User: The target is elongation factor P from Nocardioides sp.: MATTNDLKNGMVLNIDGQLWAVVEFQHVKPGKGPAFVRTKLKNVESNKTVDKTFNAGTKVETATVDRRTMQYLYNDGSSYVFMDVQSYDQLEIAPEIVGNAKNFLLENQEAIVATNEGRVLFIELPASVELEITFTEPGLAGDSATGRTKPATLETGHEIQVPLFINQGEKVKVDTRDSSYLGRVKG

The starting binder is a nanobody: EVQLVESGGGLVQPGGSLTLSCAASGFTFSSYAMAWYRQAPGKKRELVAYINTRGRTNYMKSVKGRFTISRDNAKNSVYLQMNSLRAEDTAVYYCAARRRSYLNYYWGQGTLVTVSS

Predicted starting complex, target first:
Amino acid sequence: MATTNDLKNGMVLNIDGQLWAVVEFQHVKPGKGPAFVRTKLKNVESNKTVDKTFNAGTKVETATVDRRTMQYLYNDGSSYVFMDVQSYDQLEIAPEIVGNAKNFLLENQEAIVATNEGRVLFIELPASVELEITFTEPGLAGDSATGRTKPATLETGHEIQVPLFINQGEKVKVDTRDSSYLGRVKG
Amino acid sequence: EVQLVESGGGLVQPGGSLTLSCAASGFTFSSYAMAWYRQAPGKKRELVAYINTRGRTNYMKSVKGRFTISRDNAKNSVYLQMNSLRAEDTAVYYCAARRRSYLNYYWGQGTLVTVSS
């Protein structure tokens, strides 16, 4: 039996017959009143995100999540195609399940495919990935006053904000959760 | 209720040809990927050929060039044309169907193919 004390990101809750992935949670102990847990939950079927608050220690029903590593091959125009590296069986995954991960997927990238009773719930990427900048305008000479940033296009086609000193052709480390620039990749 | 019914198995000589058919019902056929698997005695069931909802195909190495998977969405059917058959192709062949974003297949009952002199 699980409670809100056992919550962790990637855990899947069964609430009224629907499965919800825990995206974020925060334990709160207010100065007055009982402790509670704020959560952000994503419905695995609809991809709708909601905020839900539980009293601390509330019982929660969980779903079993099986995780397996698969290799991303390509998008066929309607689905992201992954391959089991041992059996070579291929699995089409709907774009809405891949979600924002599409912005960081390169061909041959390994990802974790999370399932419940065979149904794909979501995919997981490493917390950060290394991607090349394919386009950005030169920054101004001198300095970046007060932390200014500029847009840059990653090799996946995704646009992020980078410091002005980053040049086209550089490889950068990017947070796969919020798209933030994490630093240069040393060659 | 999902049903997959294979037919066309039988005894054939090495170098011969055989066409397997699978009739599907109980689901929207055009929305499912289809596959043929086979299982020889004492061996694990293995993927032979796969065809996705858009008609893209993939084959195991040992059958590429000899076998062709195809689908006819109007007839809710998937086929396996097997040419240049070899003794090692002897197995029970299973039709399989899989919805996008599901790992698990629905399975047919199987049809036996025997390649022997």
């Amino acid at each position: 039996m699980a409670t809100t004390n056992d919550l962790k990101n990637g855990m899947v809750l069964n609430i009224d017959g629907q499965l919800w992935a825990v995206v974020e949670f925060q334990h709160v102990k207010p100065g007055k009143g009982p402790a509670f847990v704020r959560t952000k939950l994503k419905n695995v079927e609809s991809n709708k995100t909601v905020d839900k608050t539980f009293n601390a220690g509330t019982k929660v029903e969980t779903a079993t999540v099986d995780r397996r590593t698969m290799q991303y091959l390509y998008n066929d125009g309607s689905s992201y195609v992954f391959m089991d590296v041992q059996s070579y069986d291929q699995l089409e995954i709907a774009p809405e399940i891949v979600g924002n991960a599409k912005n960081f997927l390169l061909e041959n990238q390994e990802a974790i495919v999370a399932t419940n009773e065979g149904r794909v719930l979501f995919i997981e990427l490493p917390a950060s990935v290394e991607l090349e900048i394919t386009f950005t305008e030169p920054g101004l000479a001198g300095d970046s006053a007060t932390g200014r940033t500029k847009p840059a296009t990653l090799e996946t086609g995704h646009e992020i904000q980078v410091p002005l000193f980053i040049n086209q052709g550089e490889k950068v480390k990017v947070d796969t959760r919020d798209s933030s620039y994490l630093g240069r990749v040393k060659g | 209720e999902v049903q997959l019914v294979e037919s066309g198995g039988g005894l054939v000589q090495p170098g011969g040809s055989l066409t397997l058919s699978c009739a599907a019902s109980g689901f929207t056929f055009s929305s499912y990927a289809m596959a043929w698997y086979r299982q020889a005695p004492g061996k694990k069931r293995e993927l032979v050929a796969y065809i996705n909802t858009r008609g893209r195909t993939n084959y195991m190495k040992s059958v590429k060039g000899r076998f062709t998977i195809s689908r006819d969405n109007a007839k809710n059917s998937v086929y396996l044309q097997m040419n240049s058959l070899r003794a090692e192709d002897t197995a029970v062949y299973y039709c399989a169907a899989r919805r996008r974003s599901y790992l698990n297949y629905y399975w047919g009952q199987g049809t036996l193919v025997t390649v022997s002199s």

Where do they meet?

Expert: The site centres on the target's Y88–I93 strand, with Y74–S79 and T115–V120 nearby. The binder reaches it mainly through its CDR2 and CDR3 loops. Numbering runs sequentially along each chain, without an antibody scheme. Every structure and effect on binding here is a computational judgement of a predicted interface, not a measurement.

User: Assume N104S is introduced in CDR3. Is binding predicted to drop?

Expert: No, it is predicted to stay level. The shorter serine loses a hydrogen bond to the backbone of target E117, which suggests that bond is dispensable here. The parent sequence, meaning the best design so far, stays unchanged.

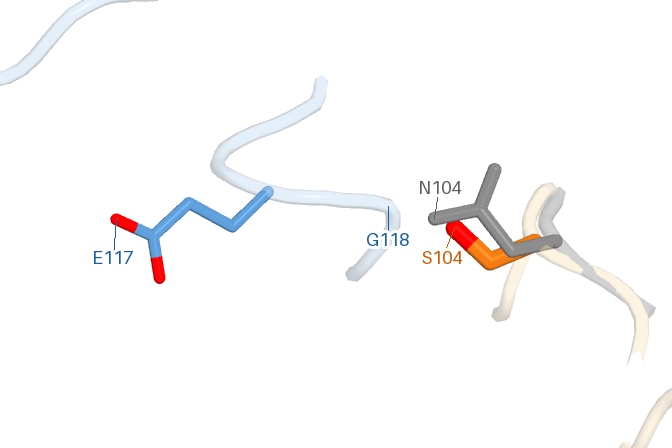
N104S beside target E117 and G118, with the old side chain gray, the new one orange and target residues blue. Dashes in these pictures mark polar contacts in a single prediction; a bond that most other predictions lack is treated as absent in the text.

User: Is it true that N58Y with Y105N leaves predicted binding unaffected?

Expert: No, predicted binding drops. In CDR2, Y58 rests against target Q90, but in CDR3, Y105's hydrogen bond and R98's salt bridge to target D89 both disappear. Releasing that aspartate may be the cost, though neither substitution is tested alone.

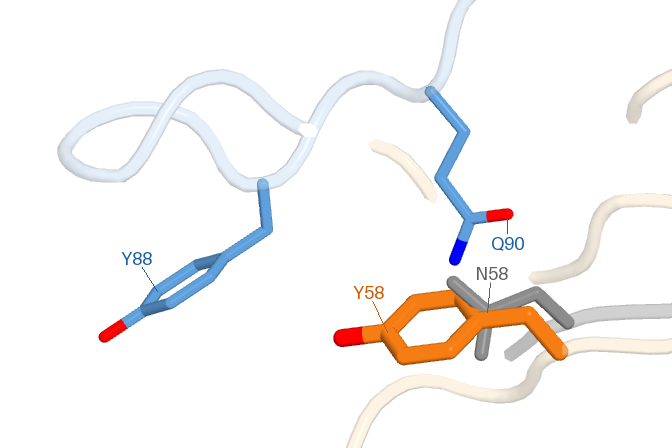
N58Y with target Y88 and Q90.

User: Would one expect a candidate with R98V and S101L to bind less well than the parent sequence?

Expert: Yes, far weaker binding is expected. Valine cannot reproduce R98's salt bridge to target D89, and leucine adds bulk where the binder's backbone pairs with target E92 and V120. Either could matter, but the modelled placement is too uncertain to interpret new contacts.

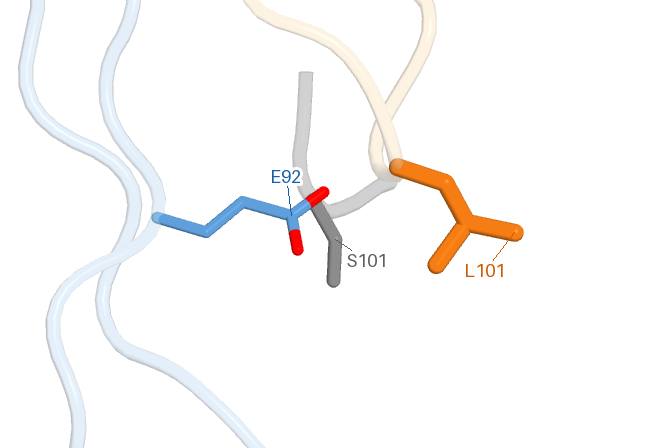
S101L near target E92, with the old binder laid onto the new pose.

User: Suppose CDR3 receives R100P and S101N. Is binding predicted to fall?

Expert: No, it is predicted to hold about steady, so the parent sequence stays. Proline gives up R100's hydrogen bonds to target S79 and the S78 backbone. Binder N101 keeps serine's hydrogen bonds and also reaches target I97, possibly offsetting the loss.

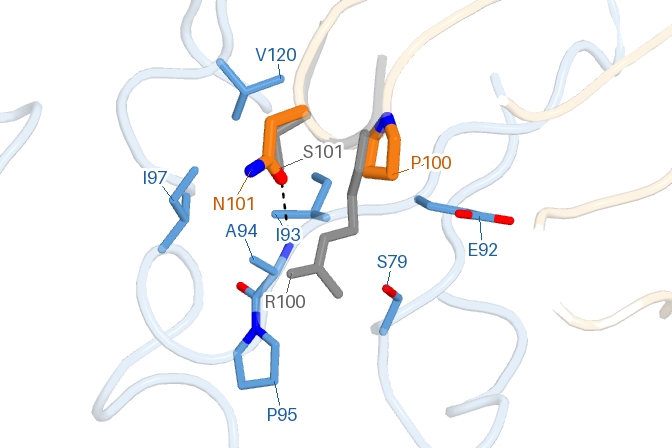
R100P and S101N with target S79, E92, I97 and V120.

User: Would N58H with R100I leave modelled binding unchanged?

Expert: Yes, essentially, and neither is kept. Binder H58 forms hydrogen bonds to target Q90 and the Y88 backbone. Binder I100 still lies against target E92, I93 and A94 but cannot bond to the two serines. The gains and losses may cancel.

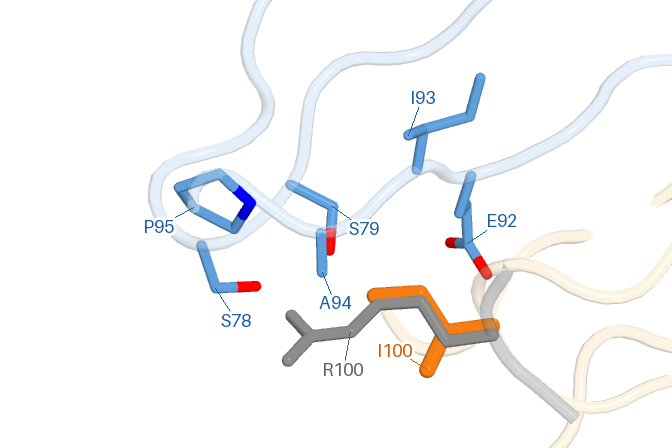
R100I with target S78, S79 and E92–P95.

User: Is weaker binding expected from R100P alone?

Expert: Yes, predicted binding is probably weaker. Of arginine's partners, proline retains only target E92. Since the same proline is tolerated alongside S101N, the comparison tentatively suggests that the asparagine helps.

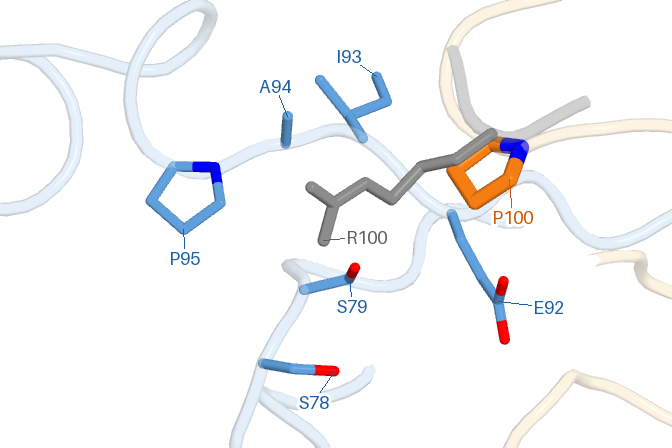
R100P with target S78, S79 and E92–P95.

User: Assume R100L and S101Y go in together. Is binding predicted to drop?

Expert: Yes, it is predicted to drop. Binder L100 contacts only target E92, while the tyrosine takes over arginine's contacts with target S79, I93 and A94. Position 101 loses its backbone pairing with target E92, so the large ring may be pulling the loop out of alignment.

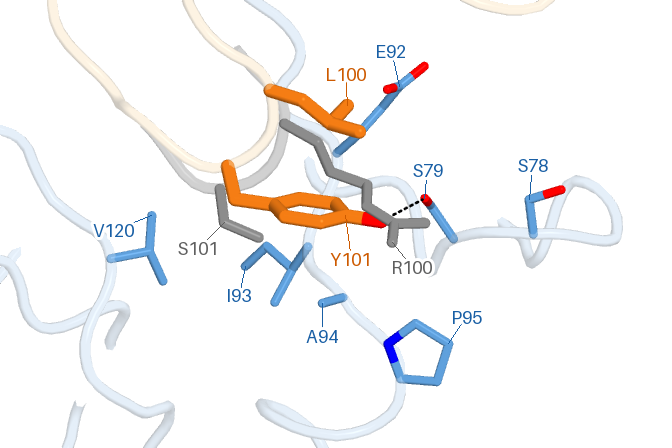
R100L and S101Y with target S79, E92–P95 and V120.

User: Is it true that N52T with S101N makes no difference to predicted binding?

Expert: No, predicted binding rises, and this candidate becomes the parent sequence. In CDR2, threonine gives up N52's hydrogen bond to target E92. Binder N101 again adds contact with target I97 while preserving the backbone pairing. That fits the earlier hint about asparagine, although the share due to N52T remains unknown.

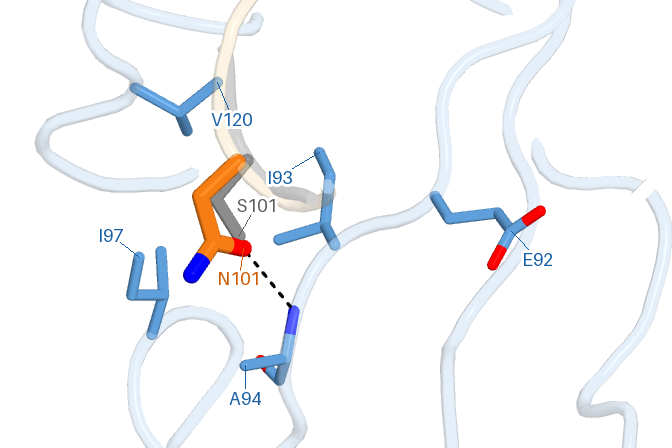
S101N with target E92, A94, I97 and V120.

User: Should R100L with L103I be expected to bind less well than this new parent sequence?

Expert: Yes, weaker binding is expected. Binder L100 keeps arginine's packing but loses its hydrogen bonds. Further along CDR3, I103 loses contact with target L91 and T115, perhaps because isoleucine branches closer to the backbone than leucine. Framework Y37 also loses its bond to target D89. The two substitutions' effects cannot be separated.

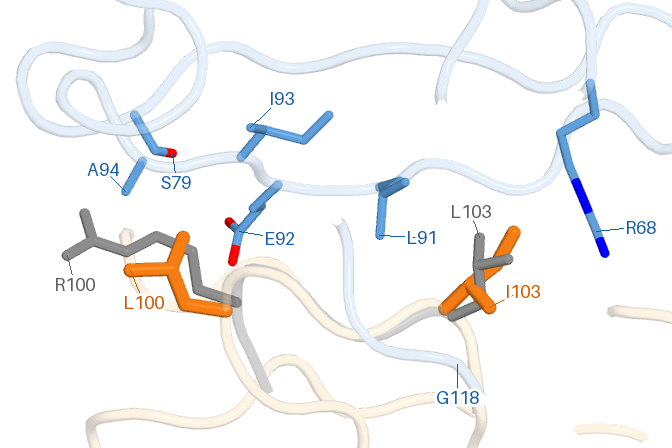
R100L and L103I with target R68, S79, L91, E92 and G118.

User: Suppose Y102D is made in CDR3. Is a drop in binding predicted?

Expert: No, a slight rise is predicted, and the substitution is carried forward. Tyrosine lies against target R119, whereas aspartate only grazes it. A negative charge near that arginine may help, but no salt bridge appears, and the contacts alone do not explain the gain.

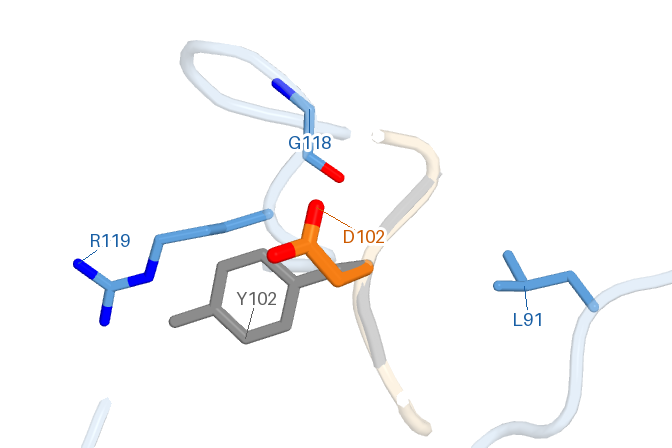
Y102D with target L91, G118 and R119.

User: Would A33N with L103Y leave computed binding unaffected?

Expert: No, computed binding falls sharply. In CDR1, N33 gains a hydrogen bond to target E92, while binder T53 loses its bonds to that glutamate. Binder Y103 trades target L91 and T115 for M70 and D84. The new contacts seem to be poor replacements, though either substitution could be responsible.

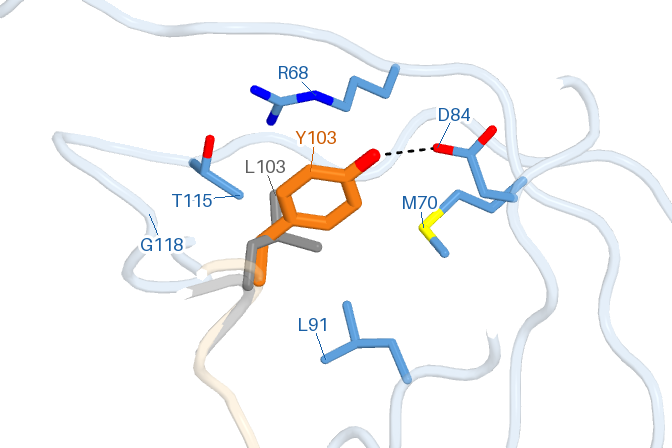
L103Y with target R68, M70, D84, L91 and T115.

User: Is weaker binding to be expected with D102Y and N104S?

Expert: Yes, weaker binding is predicted. Tyrosine returns to target R119, serine loses the bond to target E117, and binder L103 slips away from target L91 and T115. N104S alone is predicted to be neutral in the starting design, so removing the acid is the likelier cause, though the two may interact.

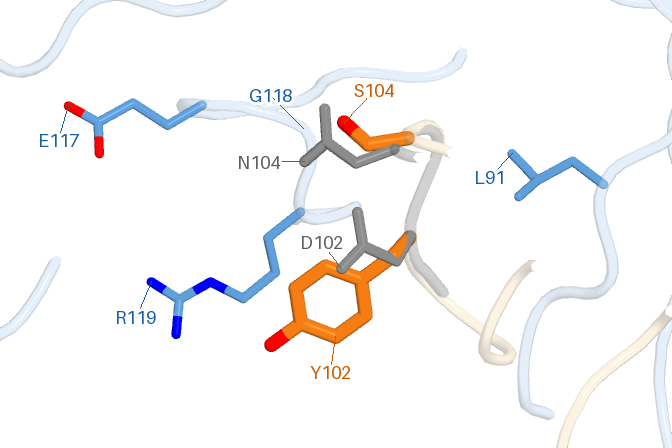
D102Y and N104S with target L91, E117, G118 and R119.

User: Assume Y50L and D102E are introduced. Is binding predicted to weaken?

Expert: No, it is predicted to strengthen slightly, and both enter the parent sequence. In CDR2, L50 stays against target Q90 without tyrosine's hydrogen bond to its backbone. Binder E102 keeps the negative charge and is long enough to lie against target R119. That reach may help, but neither substitution is isolated.

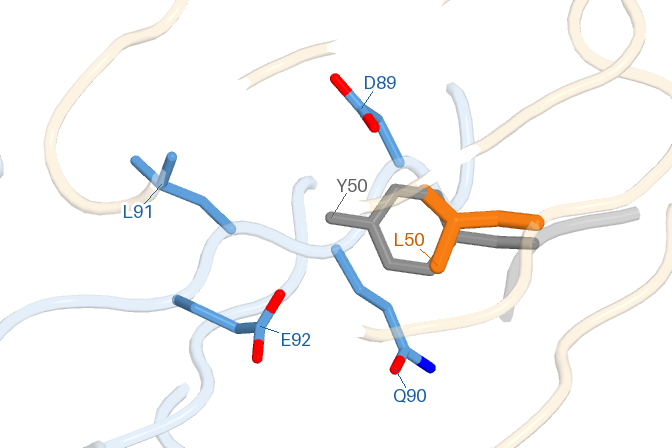
Y50L with target D89, Q90, L91 and E92.

User: Is it true that R54N with N101M leaves predicted binding where it is?

Expert: No, predicted binding drops. In CDR2, N54 gains hydrogen bonds to target D76 and S78, but the positive charge beside that aspartate is gone. Binder M101 packs more widely yet loses the bond to the backbone of target A94. Binder R99 also approaches target R119, bringing like charges together. Any of these might outweigh the gains, which include a salt bridge from binder E102 to target R119.

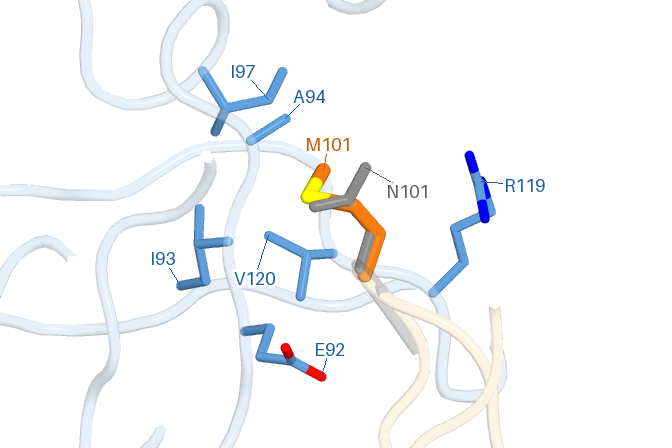
N101M with target E92, A94, I97, R119 and V120.

User: Would one expect a candidate with R100H and E102D to bind less well?

Expert: No, comparable binding is expected, and the parent sequence stands. Binder H100 hydrogen-bonds to target S79 and E92, while D102 largely withdraws from target R119. Binder Y37 and N104 regain bonds to target D89 and E117 respectively, perhaps balancing the reduced packing.

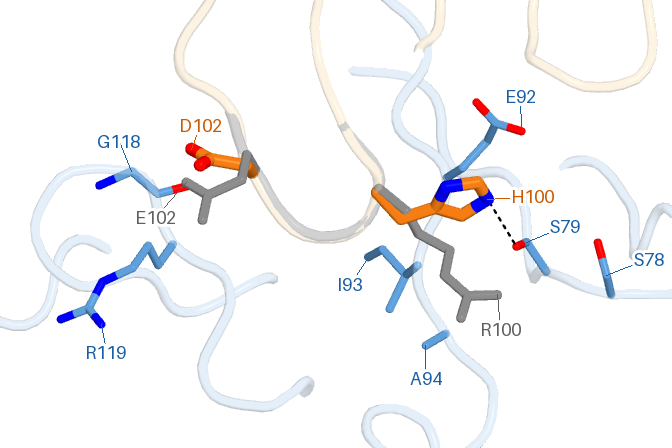
R100H and E102D with target S78, S79, E92 and R119.

User: Which design comes out best, and what does this target want from a binder?

Expert: The best carries Y50L, N52T, S101N and Y102E. It is predicted to bind far better than the start, with a confidently modelled interface.

Its sequence is: EVQLVESGGGLVQPGGSLTLSCAASGFTFSSYAMAWYRQAPGKKRELVALITTRGRTNYMKSVKGRFTISRDNAKNSVYLQMNSLRAEDTAVYYCAARRRNELNYYWGQGTLVTVSS

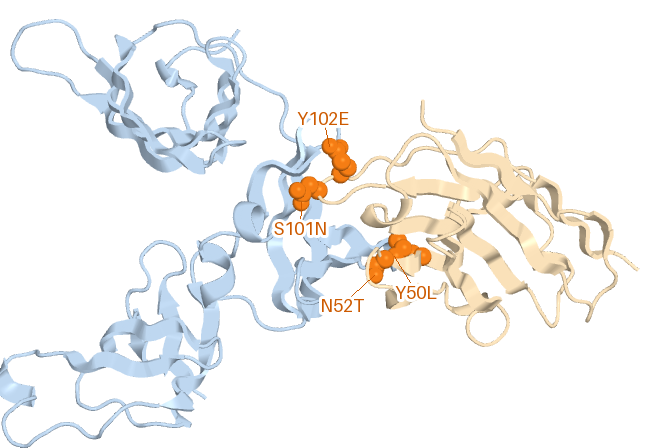
The whole final complex, with the target pale blue, the binder pale orange and side chains that differ from the start as orange spheres.

The predictions favor a CDR3 whose backbone pairs with the target, at E92 and V120 through binder position 101 and at G118 through position 103. They favor asparagine at 101, reaching target I97 while bonding to A94, and leucine at 103, against target L91 and T115. An acidic residue at 102 is modestly preferred near target R119. Binder R98 and Y105 supply a positive charge and a hydrogen bond for target D89.

In CDR2, the favored design places T52 and T53 at target E92, L50 at target Q90 and R54 beside target D76. Binder position 100 keeps arginine, though it tolerates histidine or isoleucine in some combinations.

The predictions disfavor candidates with leucine, tyrosine or methionine at 101, isoleucine or tyrosine at 103, leucine at 100, or replacements for R98 or Y105. Each of those warnings comes from paired substitutions, so it applies most firmly to the combination tried.